A histidine in a loop near the target's C-terminus lay where two of the nanobody's binding loops met. The target was a PylC N-terminal domain-containing protein from Sphingobacteriaceae. All the structures here were predicted by computer, and the outcomes came from evaluating their interfaces, so nothing was measured.

Target sequence: MPYTLITAATGARAHQLKQAFGDDVLLGDYRELPAFMISSGKMVQLPNPASVSYAHQMLTFCLDNDVAAVFPLEDTEAALLSEAIQLFNEFNITLHLPDDL

Starting nanobody (VHH): DVQLVESGGGLVQAGGSLRLSCAASGFTVGSNYMYWGRQAPGKGREWVSGINFGSDHKAYASSVKGRFTISRDNAKNTLYLQMNNLKPEDTALYYCAKLSWGPSSVDVYWGQGTQVTVSS

Folding the sequences together gives this model.
Amino acid sequence: MPYTLITAATGARAHQLKQAFGDDVLLGDYRELPAFMISSGKMVQLPNPASVSYAHQMLTFCLDNDVAAVFPLEDTEAALLSEAIQLFNEFNITLHLPDDL
Amino acid sequence: DVQLVESGGGLVQAGGSLRLSCAASGFTVGSNYMYWGRQAPGKGREWVSGINFGSDHKAYASSVKGRFTISRDNAKNTLYLQMNNLKPEDTALYYCAKLSWGPSSVDVYWGQGTQVTVSS
Repeated sequence: MPYTLITAATGARAHQLKQAFGDDVLLGDYRELPAFMISSGKMVQLPNPASVSYAHQMLTFCLDNDVAAVFPLEDTEAALLSEAIQLFNEFNITLHLPDDL
Repeated sequence: DVQLVESGGGLVQAGGSLRLSCAASGFTVGSNYMYWGRQAPGKGREWVSGINFGSDHKAYASSVKGRFTISRDNAKNTLYLQMNNLKPEDTALYYCAKLSWGPSSVDVYWGQGTQVTVSS
């Protein structure tokens, strides 16, 4: 079953948003995550938006991890991924951009 | 203004079927993640089913998988939940929901709900 990826997992918004979904959710963050959250499989480490290849790194992550939908909760993530929305759509990955972007 | 109006609930015998509708205004159902939830008396809210836009990927709680079908009609801006082989444990207030989120908040919009009562 494909996953929904919710970013900014160190913040409260990611956990509030997770309540709108079933069991197929990945929580992740580009910021440093506690080692036990990664090793236990509770969170995933994400590409850094500062990377010049960020959008392609996120696409690769989604394909490698069976992700079909992304909620990029940080403004920088959303802005950068919005420039690649057609690319993600070509791979059947839905970008759920914030209402105010 | 965002509004969601659920309908189609009622009293039905176990094994029966109902089709719930969620008429939406103030936003486009086809451009949003939409979901159904339910709340039984004295219990917390339970996620039932969700549908993405674009690919129309659908997901279901294990308790309803194979019996319930989520769908939408973008021309009518309406979300549906077809419920088959209903059981008494499906008795609940059913509501549809839309997420709204931005830099500082996550908000959920839902309507008043529609009551489903399944008699044994």

Numbering is sequential along each chain, with no antibody scheme. The histidine, H96, met the binder's N52 and F53 from CDR2 and W101 from CDR3. CDR3 also reached the target's helical R13, Q16 and L17 and its acidic D75 and D99, while the binder's Y33, Y35 and W47 gathered around target A20. Each step made one replacement in the running best and was compared with it.

Step 1, Y35M in CDR1, ranked worse than the start. The tyrosine had rested against target A20, and with methionine the model could not place the binder with confidence. A broad, rigid ring may cover that small side chain better than a flexible chain can.

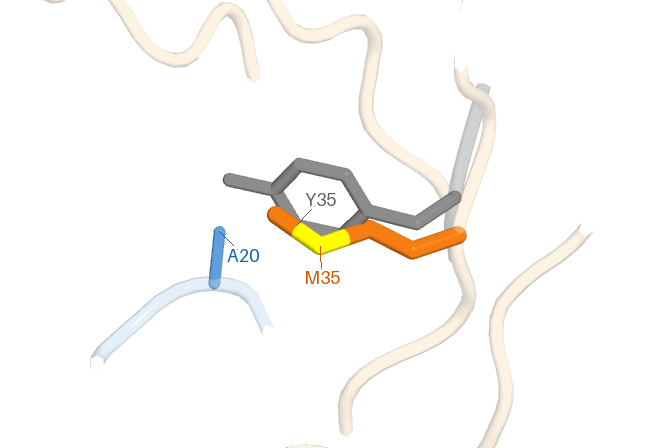
Y35M beside target A20, with the old side chain in gray, the new one in orange and the target in blue. These views use one predicted model apiece and draw its polar contacts as dashes; the description keeps to bonds found in a majority of the models.

Step 2 was Y33F, also in CDR1, and predicted affinity decreased. Y33 had lain against target A20 and F21 and hydrogen-bonded to the A20 backbone. The variant gave no reliable pose to inspect, but phenylalanine lacks only the hydroxyl, so losing that hydrogen bond was the likely cost.

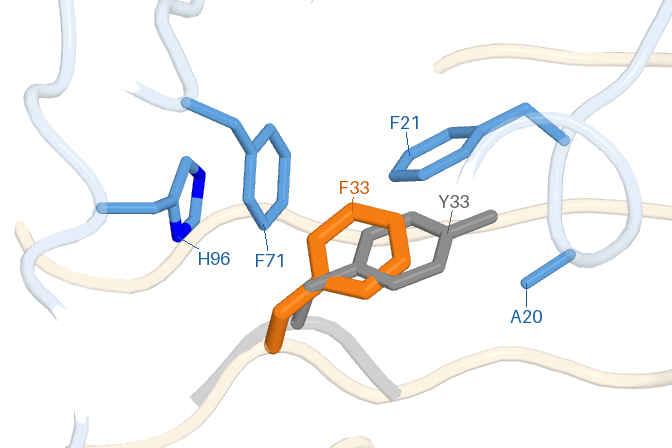
Y33F with target A20, F21, F71 and H96.

With W101M in step 3, the design was far less likely to bind, by the model. This CDR3 tryptophan had nestled among target L17, F71, P72, L73, H96, L97 and P98, its backbone hydrogen-bonded to that of D99. Methionine left the binding mode uncertain. Although hydrophobic, it was probably too slender to fill this largely nonpolar patch.

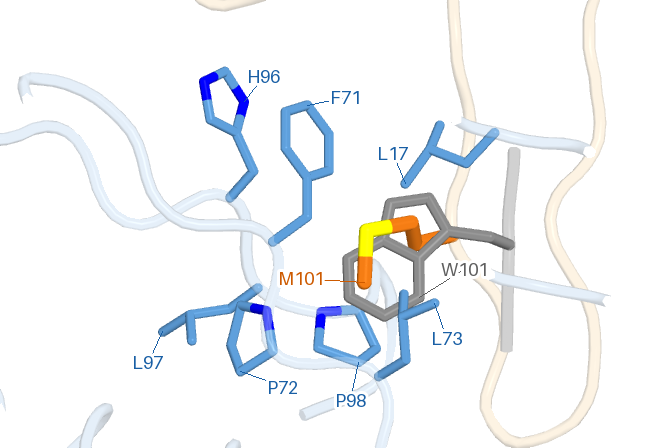
W101M among target L17, F71, P72, L73, H96, L97 and P98.

Step 4, N52E in CDR2, brought a large predicted gain and became the running best. Asparagine had hydrogen-bonded to target H96. Glutamate kept that bond and also packed against H96 and A69, so its extra reach plausibly helped, and a carboxylate is a good acceptor for a histidine NH. Elsewhere, binder S55 came into contact with target N92, while W101 lost its packing with target L17 and P72.

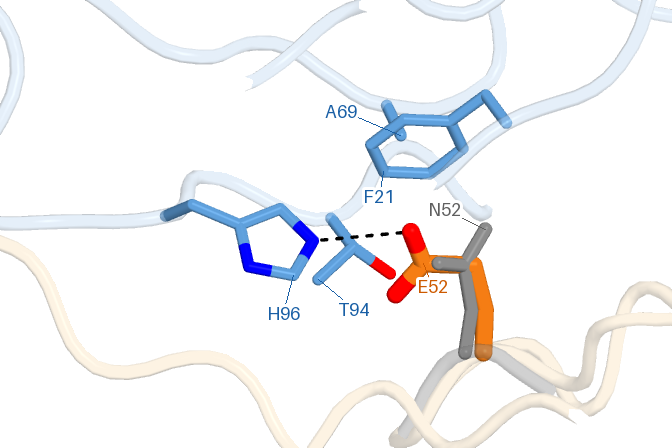
N52E with target F21, A69, T94 and H96.

In step 5, S105Y in CDR3 increased predicted affinity and was carried forward alongside E52. Serine had only grazed target R13, and tyrosine made similarly faint contact with R13, D99 and D100. The larger side chain may have covered a little more of the interface rim, but the contacts did not clearly explain the gain.

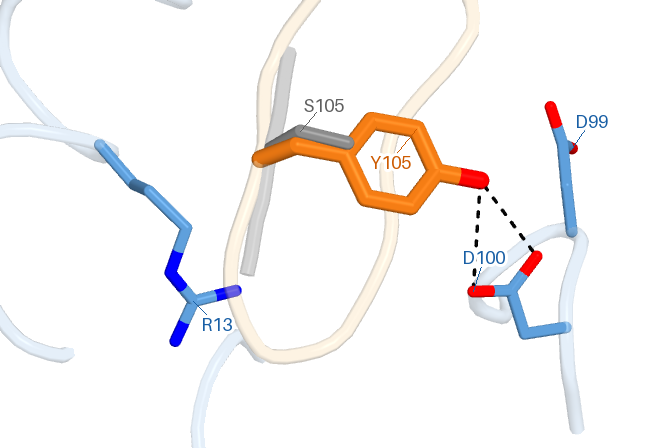
S105Y near target R13, D99 and D100.

Step 6 tried G102A in CDR3, which ranked worse. Glycine and alanine both made a backbone hydrogen bond to target R13, so no lost contact accounted for the result. Glycine can adopt backbone angles that strain other residues, and the loop may have needed that freedom or had little room for a methyl group.

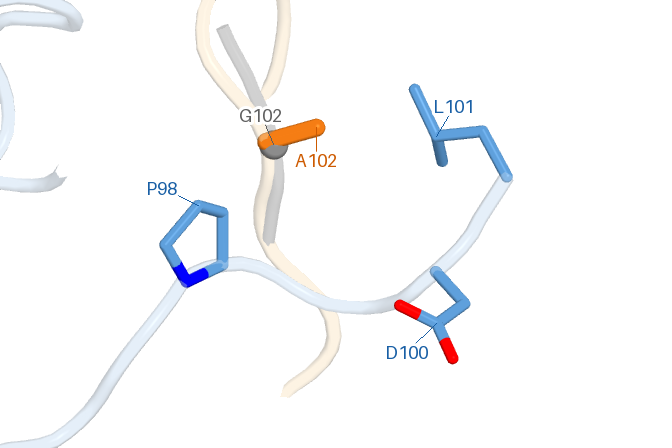
G102A beside target P98, D100 and L101.

F53A, in step 7, gave a predicted loss. The CDR2 phenylalanine had leaned on target T94 and H96 while its backbone hydrogen-bonded to T94. Alanine kept only a glancing contact with T94. Removing the ring seemed to cost both the packing and the positioning behind the backbone bond.

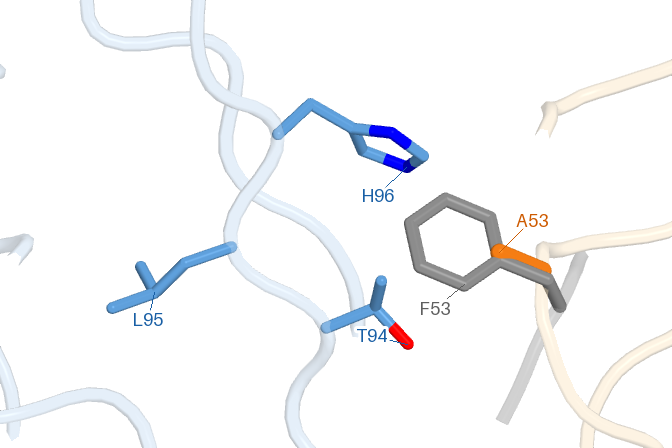
F53A with target T94, L95 and H96.

Predicted affinity decreased with S100D in step 8. The CDR3 serine had hydrogen-bonded to target D99, whereas aspartate put a negative charge beside that carboxylate. The backbone bond between neighboring W101 and target D99 disappeared too, suggesting that repulsion had disturbed the loop beyond the replaced residue.

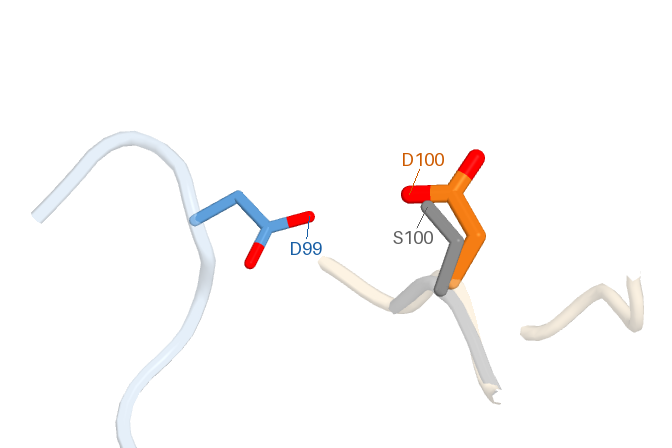
S100D next to target D99.

Step 9, Y33R, ranked far worse than the running best. Arginine still touched target F21, but it lost the tyrosine's packing and hydrogen bond with A20. Taken with Y33F, this suggested that the position needed both a ring to lie on the nonpolar surface and a hydroxyl held within reach of the target backbone.

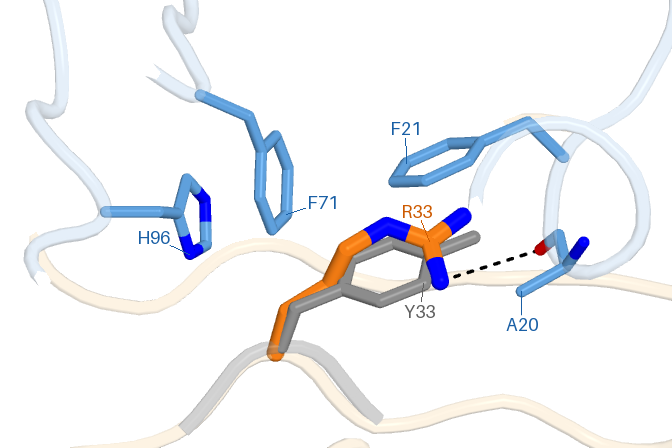
Y33R with target A20, F21, F71 and H96.

In step 10, Y35V produced a large predicted loss. Where tyrosine had covered target A20, valine yielded no dependable arrangement of the complex. Neither valine nor methionine had substituted for the ring, so hydrophobic character alone appeared insufficient here.

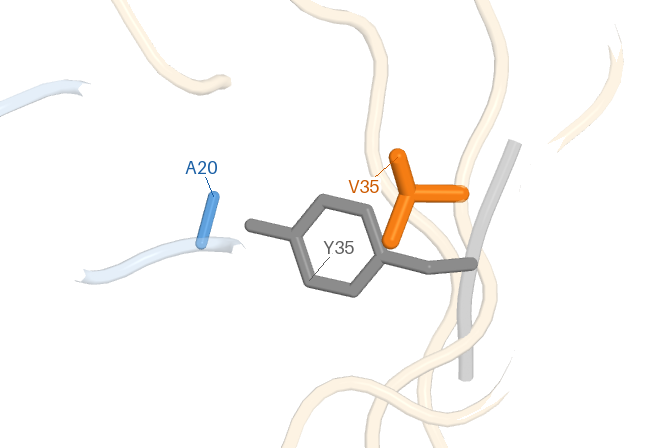
Y35V beside target A20.

Step 11 was G102P, and the model rated it far less likely to bind. The backbone hydrogen bond to target R13 was gone, leaving proline just brushing R13 and D99. Proline restricts the backbone and has no amide hydrogen to donate. As with alanine, the result fitted a loop that relied on glycine's flexibility or small size.

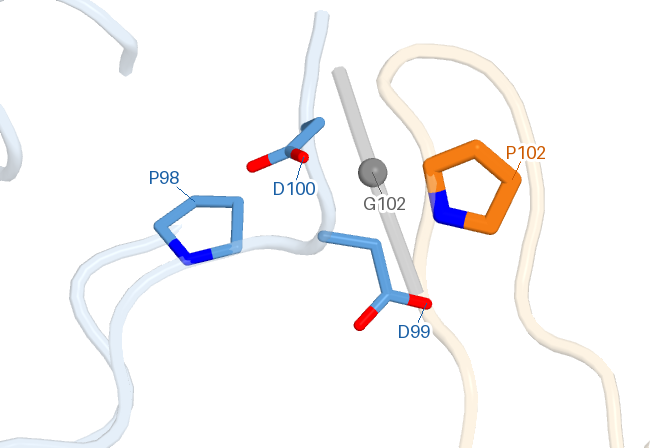
G102P near target P98, D99 and D100.

With V106K in step 12, predicted affinity decreased sharply. This CDR3 valine had sat against R13, Q16 and L17 on the target helix, while lysine found no lasting contact. Binder P103 also lost the backbone hydrogen bond it had by then formed with R13, and new packing between binder Y105 and target D99 did not compensate. A long cation was probably ill suited to a snug spot beside an arginine.

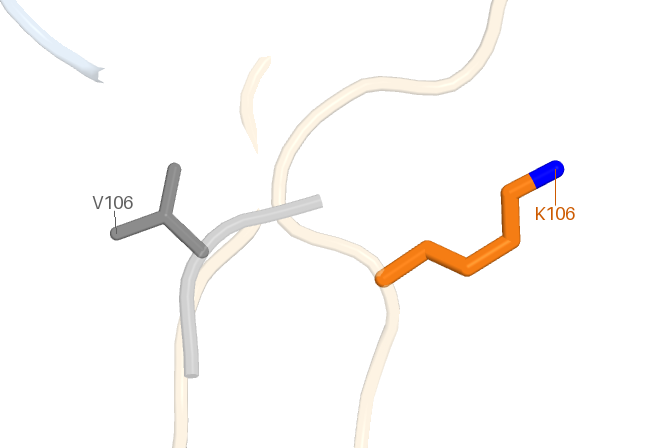
V106K with the old binder laid onto the new pose and no target residue close enough to be drawn.

Step 13, F53T, ranked far worse. Like alanine, threonine made only marginal contact with target T94, giving up the backbone hydrogen bond and the ring's packing against T94 and H96. Both replacements pointed to a need for a large, flat side chain, though the contacts did not show why threonine fared so poorly.

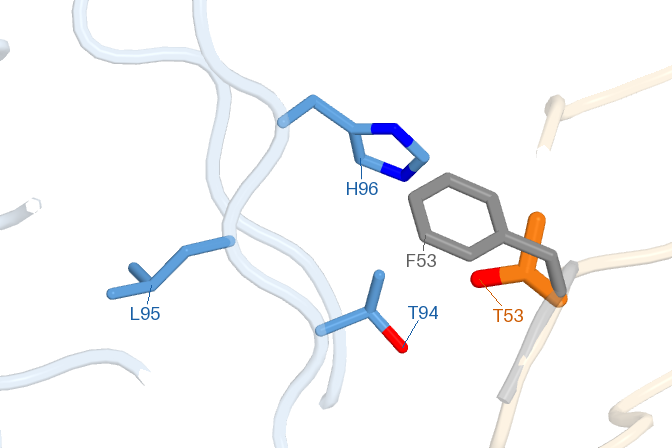
F53T with target T94, L95 and H96.

Y105F left predicted affinity about the same in step 14, and tyrosine was retained. Of the light contacts with target R13, D99 and D100, phenylalanine kept only the one with R13, while binder E52 picked up packing against target T94. The hydroxyl seemed dispensable here, in contrast to position 33, so the earlier gain over serine probably came from the ring.

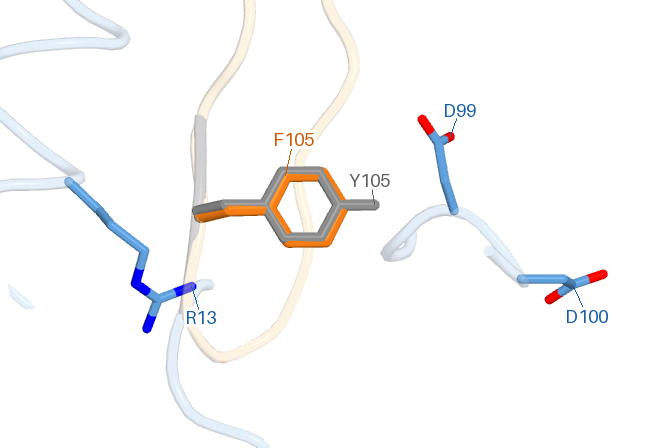
Y105F near target R13, D99 and D100.

Step 15 tried W101I, and the predicted loss was large. In the running best, tryptophan had contacted target F71, P72, L73, H96, L97 and P98 and kept its backbone bond to D99. With isoleucine, the model settled on no trustworthy pose. A branched aliphatic residue had now fallen short as methionine had, which argued that the indole's size and shape mattered.

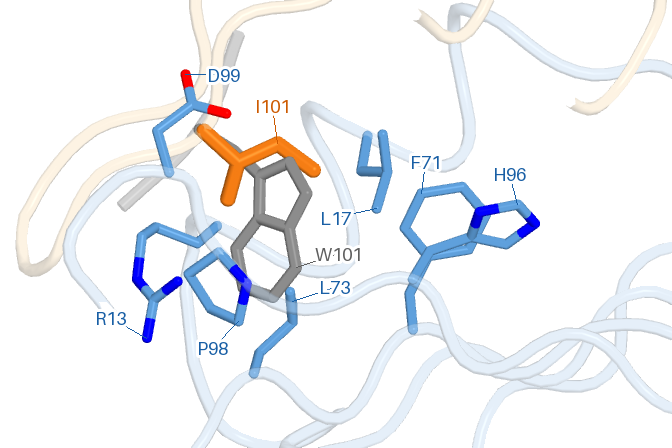
W101I among target R13, L17, F71, L73, H96, P98 and D99.

In step 16, P103R in CDR3 made the design more likely to bind, by the model, and it joined the running best. Arginine preserved proline's backbone hydrogen bond to target R13 and added another to D100. It also lay along target D75, P98 and D100 and formed a salt bridge with D75. A long, positive side chain plausibly suited this acidic edge, and freeing the backbone from proline may have helped too.

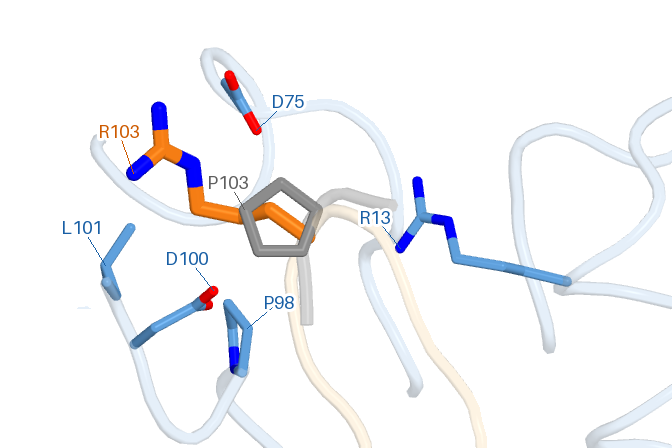
P103R with target R13, D75, P98, D100 and L101.

Step 17, S104D in CDR3, ranked about the same and was not kept. Serine had scarcely reached target R13, and aspartate sat near the like charge of target D100. Binder W101 gained a backbone hydrogen bond to target D99, while R103 lost its packing with target P98. These changes may have offset one another, and unlike S100, this serine had no hydrogen bond with the target to lose.

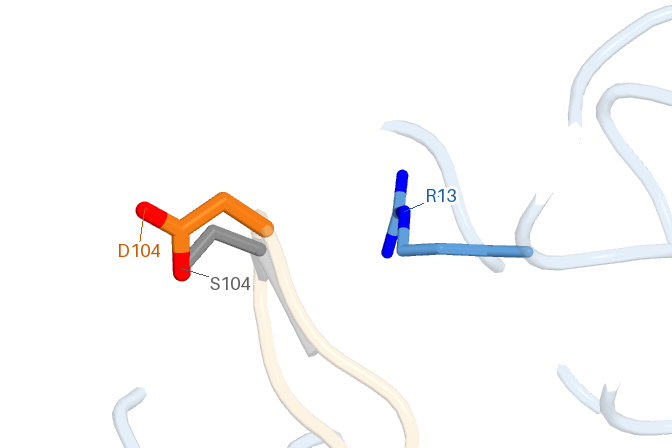
S104D beside target R13.

L99I, in step 18, made no appreciable difference to predicted affinity, so leucine stayed. Both CDR3 side chains packed against target L17 and A20, with isoleucine trading F71 for F21. Binder R103 again lost its packing with target P98. This hydrophobic patch apparently accepted either shape of a similarly sized aliphatic residue.

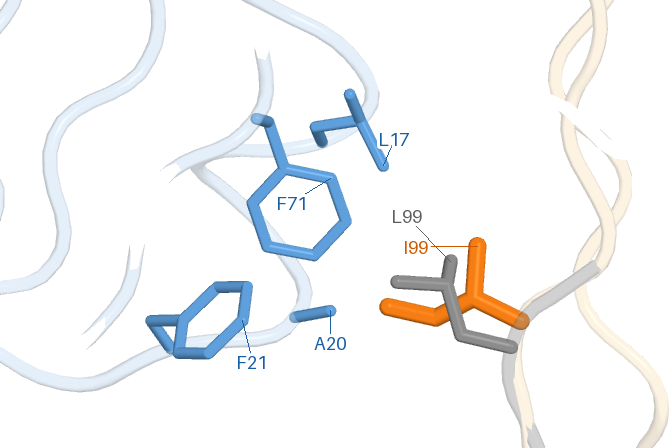
L99I among target L17, A20, F21 and F71.

The best design overall was N52E+S105Y+P103R. It ranked far better than the start, and its interface was predicted with confidence.

Final sequence: DVQLVESGGGLVQAGGSLRLSCAASGFTVGSNYMYWGRQAPGKGREWVSGIEFGSDHKAYASSVKGRFTISRDNAKNTLYLQMNNLKPEDTALYYCAKLSWGRSYVDVYWGQGTQVTVSS

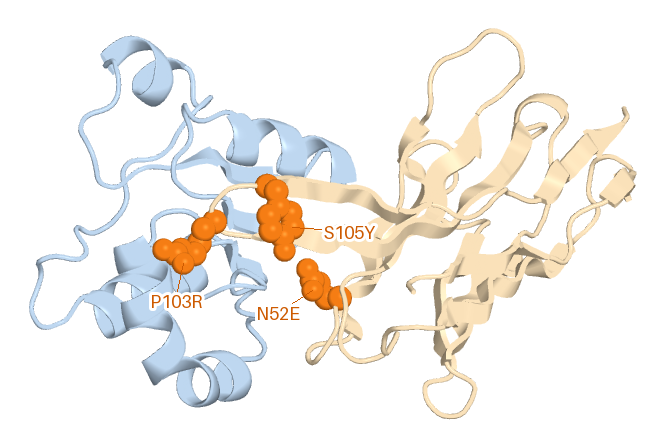
The whole final complex, with the target in pale blue, the binder in pale orange and the side chains that differ from the start as orange spheres.

For this target, the predictions favored an interface built on aromatic side chains. The binder's W101 filled the patch around target F71, L73 and L97, F53 covered target T94 and H96, and Y33 and Y35 sat over target A20, with the hydroxyl apparently needed at 33. Framework W47 also hydrogen-bonded to the A20 backbone, but it was never varied. Against the target helix, the model favored valine over lysine at binder position 106 and accepted leucine or isoleucine at 99.

Around that core, the predictions favored polar residues matched to their partners: glutamate at 52 for target H96, serine at 100 for target D99, and arginine at 103 for target D75 and D100. Glycine was preferred at 102, and either tyrosine or phenylalanine served at 105. They argued against replacing the central rings with nonaromatic side chains, enlarging or stiffening position 102, putting an acid at 100 beside target D99, and putting lysine at 106 beside target R13.